# Designing a minibinder against a Vescimonas DUF1893 protein

The target is a DUF1893 domain-containing protein from Vescimonas, possibly just one domain of it. The site combines several strand residues with neighboring loops.

Target sequence: MTDLERAKEALTTIDCTCALCRDEEVRTTQLRGVAPLLSWLEEGLSGWSVADRVVGAGAAWLYTLLHPAMVYAPVMSRRATAILTQYGVPYTCDEVAESILNRTGTGLCPMEEATANAADPQQALAAIRQKVQELRAMSGR

Starting minibinder, 69 residues: MTVEEIIAEFRRQGAFPPPRGMLRKLKAAYDTGLATEEDRSLVRIILTQVEYYNPSAANDPYFRELMAQ

The two are predicted to dock like this:
């Protein structure tokens, strides 16, 4: 089995939103959105094969900085696929969505909006960090 | 009722996860040959995101059947 195949298997057999595999070592998370990717970026993770349930533009920008061996998702947004292609991040997906929805299905995922004007990975990272801070401040209300 | 009309009603109500009645109507449309390949893709995209935010939604057998098609 490849590392990607192990990560995909973990996504179906373990209760998780994202699974990583490198050299047969598997890591999983139940956190949604960009939060786990930001943490892994701070850890300096690189070279992992990733199975992520849903990849929007925010996640895609962070994958350009994480340098994964491969990213698979059942669903990626069209902007996510464009970003991954532009920056040479290997990926596959089952379905391409025009956009990723927010958690109630009433609008766009906040990271789709926050990164709409980002021109490169560093601008995207800054926009993502700012948006995460804004959302944390709102959740205290 | 077409799949497009069912999905439009679902989106208008803002039902995340969808009510069982909506899933049943989608299943009926699938079984009677009313769903195009584009409809099926859109439903899989929507339901994948529903499950992502609401993992227990996938316990519904209609949900599982629609995801498999």
């Amino acid at each position: 089995m490849t590392d990607l195949e192990r990560a995909k298997e973990a996504l179906t057999t373990i209760d998780c939103t994202c699974a990583l595999c490198r050299d047969e070592e598997v890591r999983t998370t139940q956190l949604r959105g960009v939060a786990p990717l930001l943490s892994w970026l701070e850890e300096g993770l690189s070279g992992w094969s990733v199975a992520d349930r849903v990849v929007g533009a925010g996640a895609a920008w962070l994958y350009t900085l994480l340098h994964p061996a491969m990213v698979y998702a059942p669903v990626m947004s069209r902007r996510a696929t464009a970003i991954l292609t532009q920056y040479g991040v290997p990926y596959t997906c089952d379905e391409v969505a025009e956009s990723i929805l927010n958690r109630t299905g009433t609008g766009l995922c906040p990271m789709e909006e926050a990164t709409a004007n980002a021109a490169d990975p560093q601008q995207a990272l800054a926009a993502i960090r700012q948006k995460v801070q804004e959302l944390r401040a709102m959740s205290g209300r | 009722m077409t799949v497009e009309e069912i999905i439009a009603e679902f989106r208008r109500q803002g039902a995340f996860p969808p009510p069982r009645g909506m899933l049943r109507k989608l299943k009926a449309a699938y079984d009677t040959g009313l769903a195009t390949e584009e409809d099926r893709s859109l439903v899989r995209i929507i339901l994948t995101q529903v499950e992502y935010y609401n993992p227990s939604a996938a316990n519904d057998p209609y949900f599982r059947e629609l995801m498999a098609q």

The binder's third helix lies across target V75, E95 and A97, reaching the loops around R32 and L101–G105. All structures and binding effects here are computed, not measured. Each candidate is compared with the baseline, meaning the best design so far, and substitutions always refer to the binder.

## 1. A29V

A29, in helix 2, has no steady contact with the target. With valine there, the modelled interface improves, and A29V enters the baseline.

V29 makes no steady contact either. Elsewhere, binder R11 now packs on target L101 and hydrogen-bonds to the G105 backbone, while binder I45 loses target V75. Any benefit is presumably indirect.

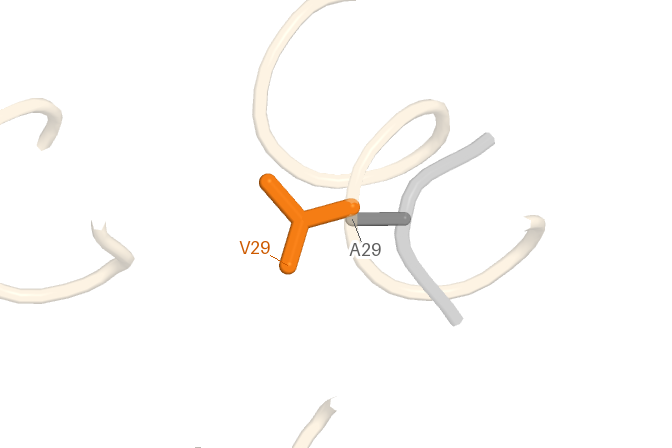
A29V, with no target residue near enough to draw; close-ups show old side chains in gray, new ones in orange and target residues in blue. Throughout, dashed lines are the polar contacts of just the one model drawn; the text goes by what most predictions agree on, which may be fewer bonds.

## 2. F16M and R44S

Loop residue F16 rests on target L101 and R103–G105, while R44 in helix 3 forms a salt bridge with target E95. Predicted binding is much weaker after this pair.

No reliable pose emerges. Losing an aromatic ring and a charge pair could both matter, and their effects cannot be separated.

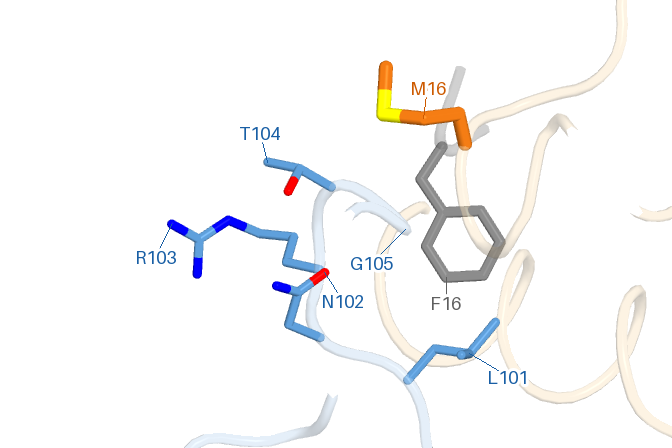
F16M beside target residues L101 through G105.

## 3. R11T and Q49Y

R11 in helix 1 hydrogen-bonds to the backbone of target G105, and Q49 in helix 3 to that of L101. Both also pack on L101. The modelled interface deteriorates sharply.

T11 only grazes G105. Y49 packs on target V54, I100 and L101 and bonds to the S99 backbone, and binder E51 gains a salt bridge with target R53. These additions apparently cannot replace the original backbone bonds.

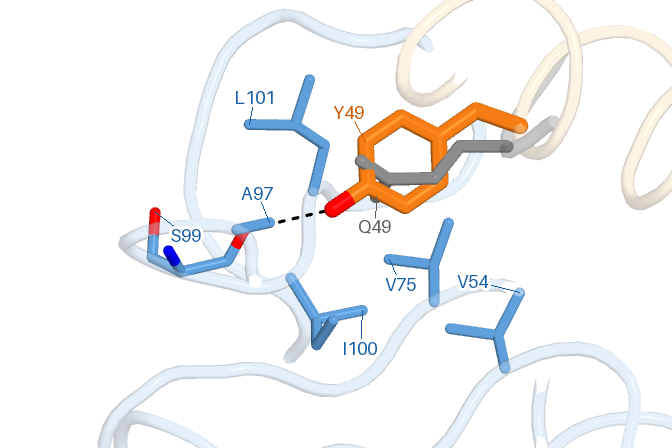
Q49Y with target V54, V75, A97 and S99–L101.

## 4. E4R and L34K

Neither E4 in helix 1 nor loop residue L34 touches the target steadily. The pair is predicted to be beneficial, so both are carried forward.

The new side chains also stay off the interface, and binder F16 loses its packing on target L101. The binder becomes more positively charged, but the contacts do not explain the gain.

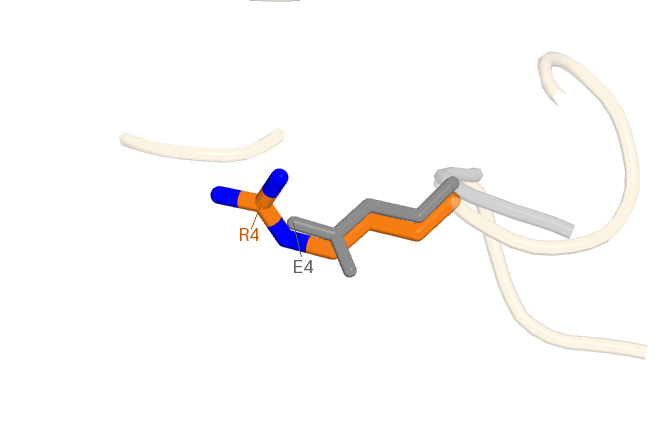
E4R, with no target residue close enough to show.

## 5. I45M and Y53W

In helix 3, I45 packs on target E95 and A97. Y53 packs on target R32, N102 and R103 and hydrogen-bonds to the L101 backbone. Together, the substitutions are predicted to be strongly deleterious.

The binder has no dependable placement. Tryptophan is bulkier and lacks tyrosine's hydroxyl, while methionine is more flexible than isoleucine; either could spoil the fit.

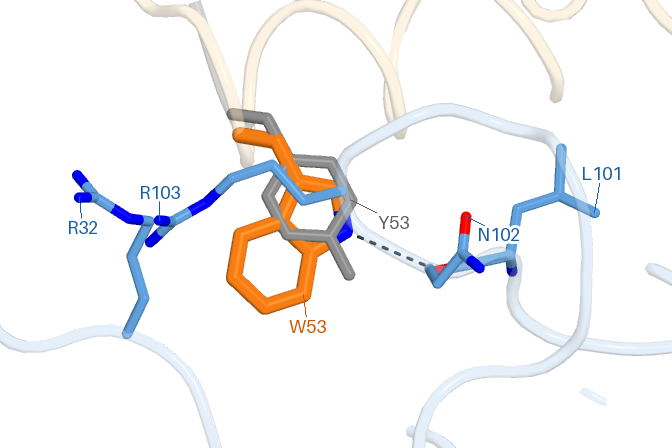
Y53W among target R32 and L101–R103.

## 6. Q13E and A15S

Q13 in helix 1 has no steady target contact, and loop residue A15 just brushes target T104. Predicted binding is weaker.

E13 remains off the interface and S15 brushes T104 as alanine did, so the contacts offer no explanation.

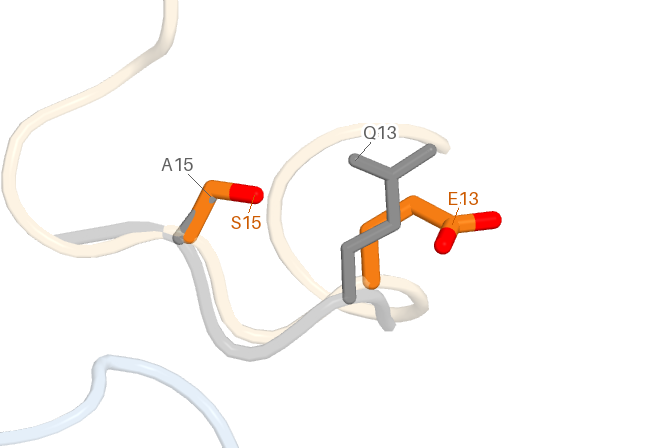
A15S and Q13E, with no target residue in drawing range.

## 7. Q49I, Y52M and P55S

Q49 bonds to the target L101 backbone. Y52 in helix 3 packs on target T17, R32, R53 and V54, with hydrogen bonds to R32 and the G33 backbone. P55 in helix 4 grazes R32. The modelled interface deteriorates greatly.

No convincing pose remains. Isoleucine and methionine lack the amide and hydroxyl they replace, a plausible cause, although P55S could contribute.

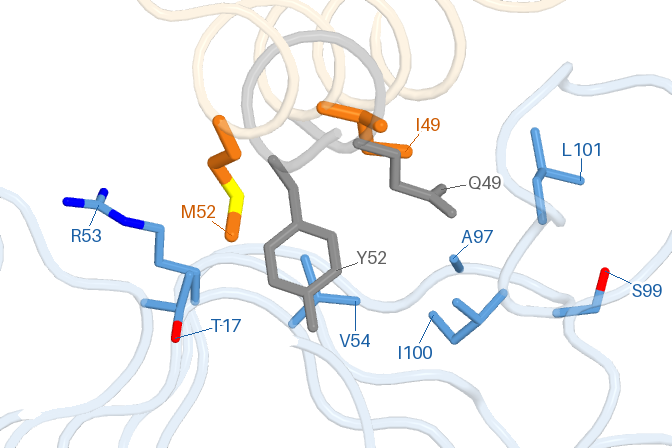
Y52M and Q49I laid onto the baseline's pose, with target T17, R53, V54, A97 and S99–L101.

## 8. R44N, T48V and Q49I

Along helix 3, R44 pairs with target E95, T48 packs on V75, and Q49 bonds to the L101 backbone. This trio makes predicted binding far weaker.

V48 still packs on V75, joined by binder I45, but N44 and I49 make no steady contacts. Binder R11 also loses its hold on target L101 and G105. The missing polar interactions are the likelier problem.

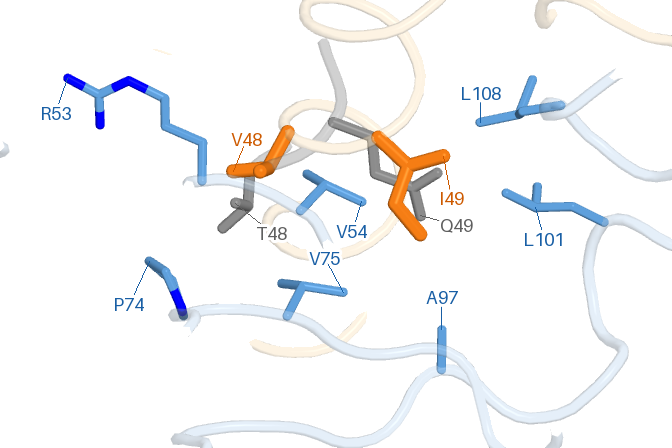
T48V and Q49I near target V54, P74, V75, A97 and L101.

## 9. P19L and Q49E

P19 in helix 2 has no steady target contact, whereas Q49 packs and hydrogen-bonds at target L101. The combination is predicted to be highly deleterious.

The pose becomes uncertain. Glutamate resembles glutamine in shape but normally cannot donate a hydrogen bond, which may matter against backbone. Removing proline could also disturb the binder.

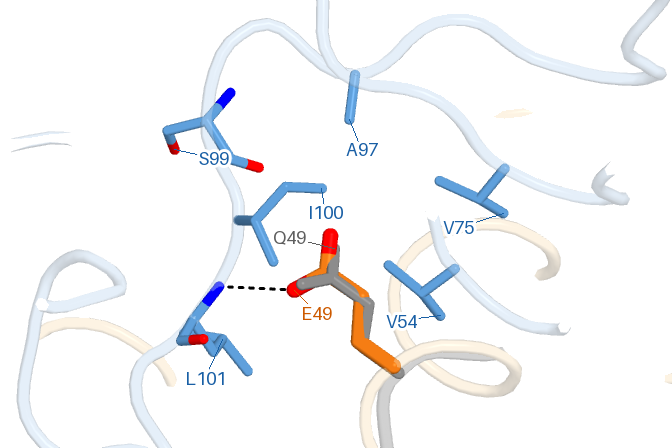
Q49E beside target V54, V75, A97 and S99–L101.

## 10. R44M and I46V

R44 supplies the salt bridge to target E95, and I46, also in helix 3, lightly touches target L101. Here the modelled interface deteriorates.

M44 packs on E95 without pairing with its charge, and V46 has no steady contact. A long neutral side chain seems an incomplete stand-in for arginine, though I46V may share the cost.

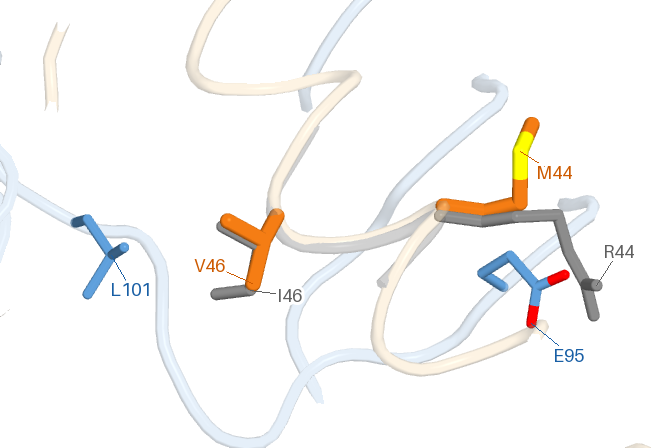
R44M and I46V with target E95 and L101.

## 11. Y53L

Y53 bonds to the target L101 backbone and packs on R32, N102 and R103. This substitution alone leaves predicted binding much weaker.

L53 retains only the R103 contact, and binder R11 loses target L101 and G105. Leucine has neither ring nor hydroxyl, suggesting that tyrosine's reach and hydrogen bond help seat this whole loop.

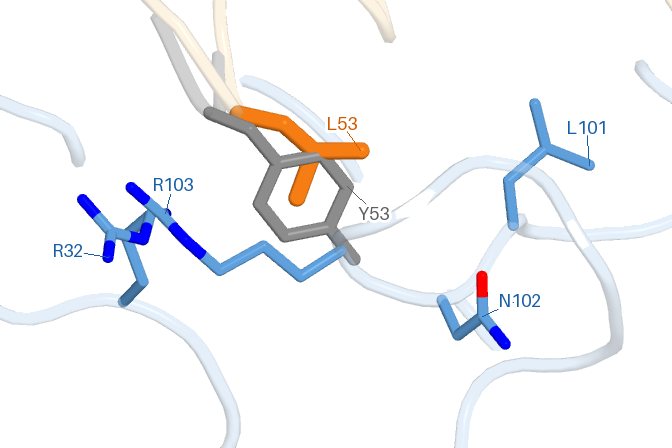
Y53L against target R32 and L101–R103.

## 12. R11F, A15E and F16S

R11 contacts target L101 and the G105 backbone, A15 grazes T104, and F16 covers R103–G105. The modelled interface deteriorates severely.

F11 packs on G105 without a hydrogen bond, E15 has no steady contact, and S16 scarcely reaches R103. Lost bonding and lost packing probably both contribute.

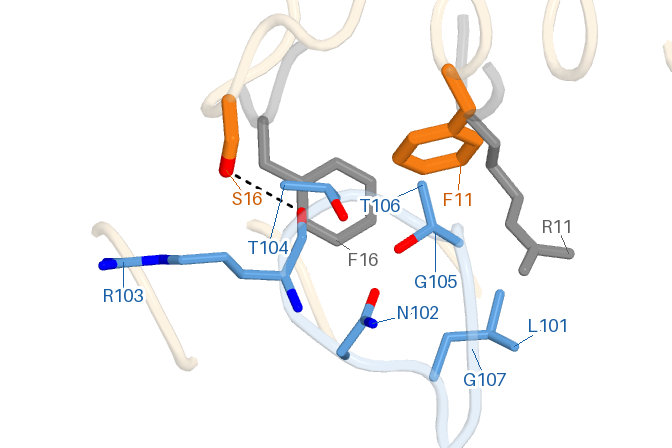
R11F and F16S along target L101–G107.

## 13. R11Y

R11 packs on target L101 and hydrogen-bonds to the G105 backbone. Tyrosine in its place is predicted to be strongly deleterious.

Y11 keeps the L101 packing but not the bond. Arginine's long, flexible hydrogen-bond donor likely reaches the backbone in a way a rigid ring cannot.

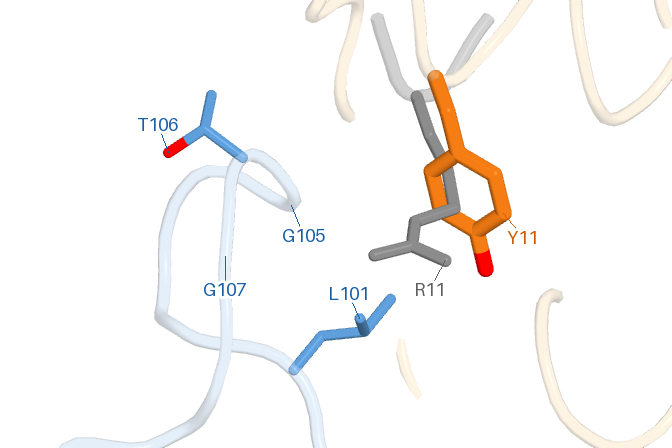
R11Y with target L101 and G105–G107.

## 14. A15S, P18E and V50I

A15 brushes target T104, while loop residue P18 and helix 3 residue V50 lack steady contacts. Predicted binding is stronger, and all three join the baseline.

The substituted residues gain no contacts, but their neighbors do. Binder F16 forms a backbone-to-backbone hydrogen bond with target T104, P17 packs on T104, and Q49 packs on I100. The binder loop may have settled differently. No single substitution can take credit, and A15S was also part of candidate 6, which fared worse.

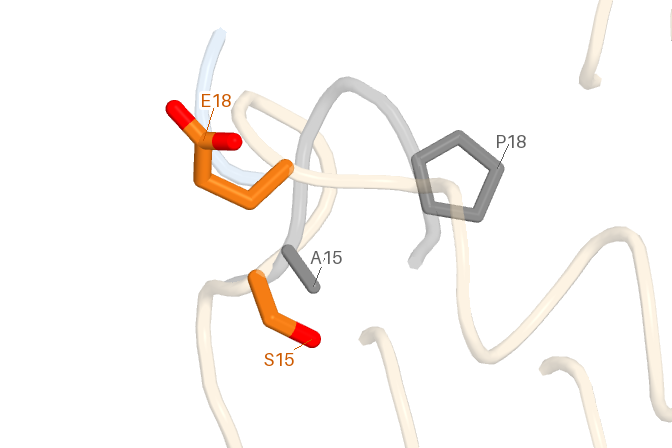
A15S and P18E, with no target residue near enough to appear.

## 15. F10M, T48E and Y53F

F10 in helix 1 grazes target T104, T48 packs on V75, and Y53 contacts L101–R103. With these substitutions, the modelled interface deteriorates drastically.

There is no trustworthy pose. Phenylalanine lacks the hydroxyl for bonding to L101, and glutamate would put a charge against hydrophobic V75. Both are suspects, and F10M cannot be excluded.

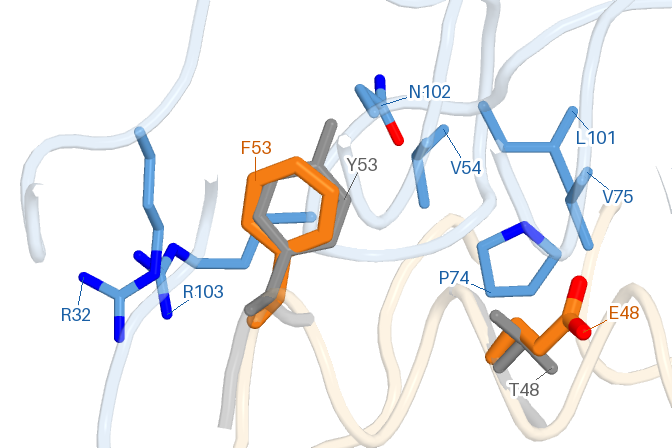
Y53F and T48E laid onto the baseline's pose, with target R32, V54, P74, V75 and L101–R103.

## 16. R11Y

In the current baseline, R11 packs on target L101 and G105 and bonds to the G105 backbone. Tyrosine again gives much weaker predicted binding.

Y11 touches only L101. Binder F16 gains packing on target R103, but its backbone bond to T104 and the P17–T104 contact disappear. Arginine may therefore also steady the neighboring contacts.

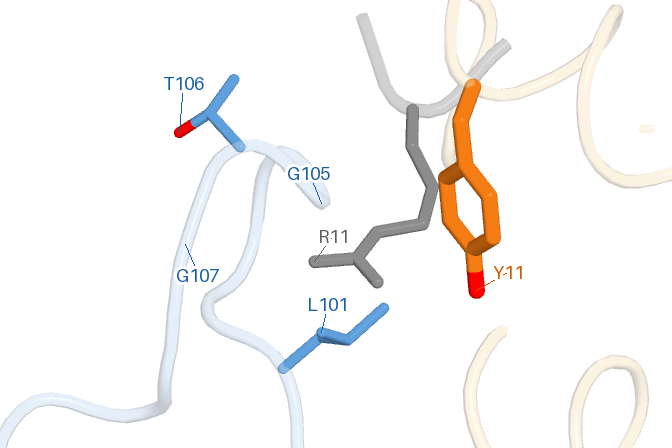
R11Y beside target L101, G105, T106 and G107.

## 17. R11E and Y53Q

R11 and Y53 hydrogen-bond to the target backbone at G105 and L101, respectively. Replacing both is predicted to be very deleterious.

E11 packs only on L101, Q53 only on target R103, and binder P17 loses target T104. Both backbone bonds are gone, suggesting that polarity is not enough without suitable donors and geometry.

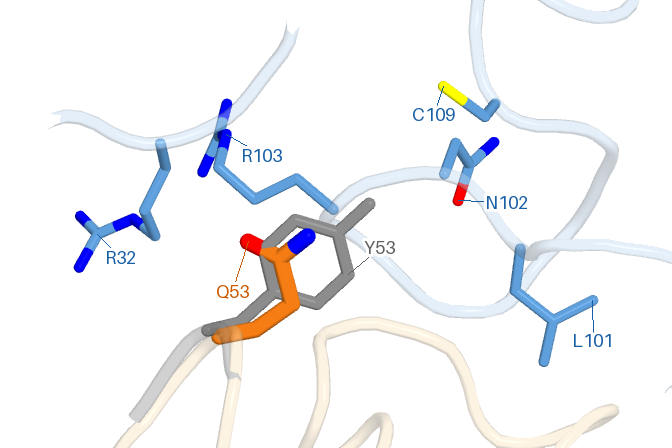
Y53Q with target R32, L101–R103 and C109.

## 18. S15L

S15 makes only glancing contact with target T104. Leucine is predicted to be roughly neutral, and the baseline keeps serine.

L15 touches T104 just as lightly, so the extra hydrophobic bulk apparently finds little to pack against.

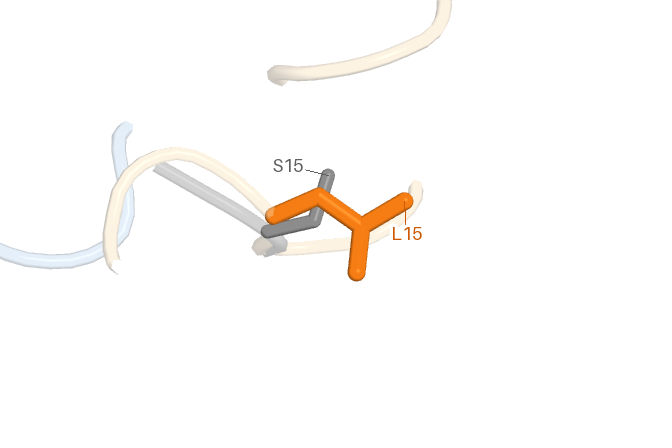
S15L, with no target residue close enough to draw.

## 19. Y52H and P55W

Y52 packs on target T17, R32, R53 and V54 and hydrogen-bonds to R32 and G33, while P55 grazes R32. Predicted binding is weaker.

H52 keeps T17, V54 and its backbone bond to R32, but loses the G33 bond and the packing on both arginines. W55 adds packing on target D15, C16, T17 and Q30, and binder F16 regains target L101. These gains seem insufficient to offset the smaller ring at 52, though neither substitution is tested alone.

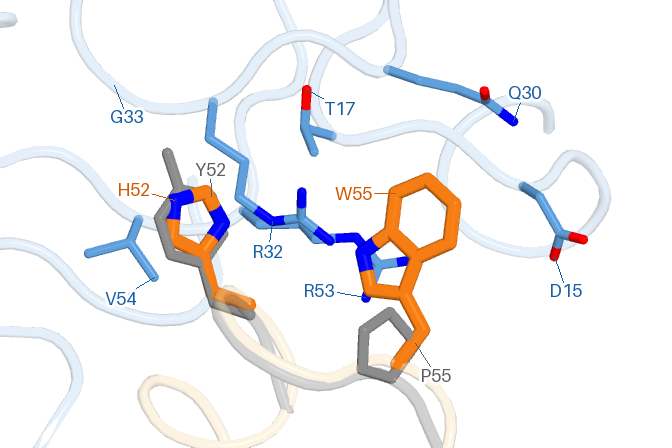
Y52H and P55W near target D15, T17, Q30, R32, G33, R53 and V54.

## The final design

Candidate 14 is the best overall, carrying E4R, A15S, P18E, A29V, L34K and V50I. Its interface is modelled with confidence, and its predicted binding is far stronger than that of the starting design.

Final sequence: MTVREIIAEFRRQGSFPEPRGMLRKLKAVYDTGKATEEDRSLVRIILTQIEYYNPSAANDPYFRELMAQ

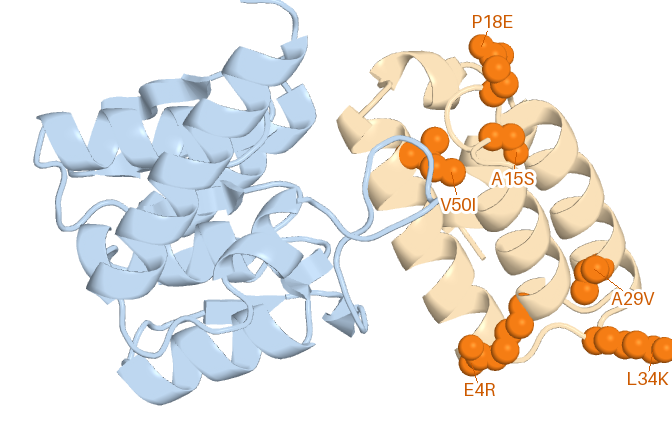
The final complex, with the target pale blue, the binder pale orange and side chains that differ from the start as orange spheres.

## What this target wants

The predictions favor a binder that hydrogen-bonds to the backbone of the target's L101–G105 loop. Single substitutions give the clearest support to arginine at binder position 11, reaching G105, and tyrosine at 53, reaching L101. Evidence from combined substitutions favors glutamine at 49, also bonding to L101, and phenylalanine at 16, covering T104 and G105.

Along helix 3, the modelled interface pairs binder R44 and S41 with target E95, fits compact I45 and T48 against V75, and places the Y52 ring among target T17, R32, R53 and V54.

The predictions argue against trading these hydrogen bonds or the salt bridge for extra packing, or shrinking the aromatic side chains. Every predicted gain comes from positions with little or no direct contact, so the favored approach is to keep the interface side chains and vary their surroundings.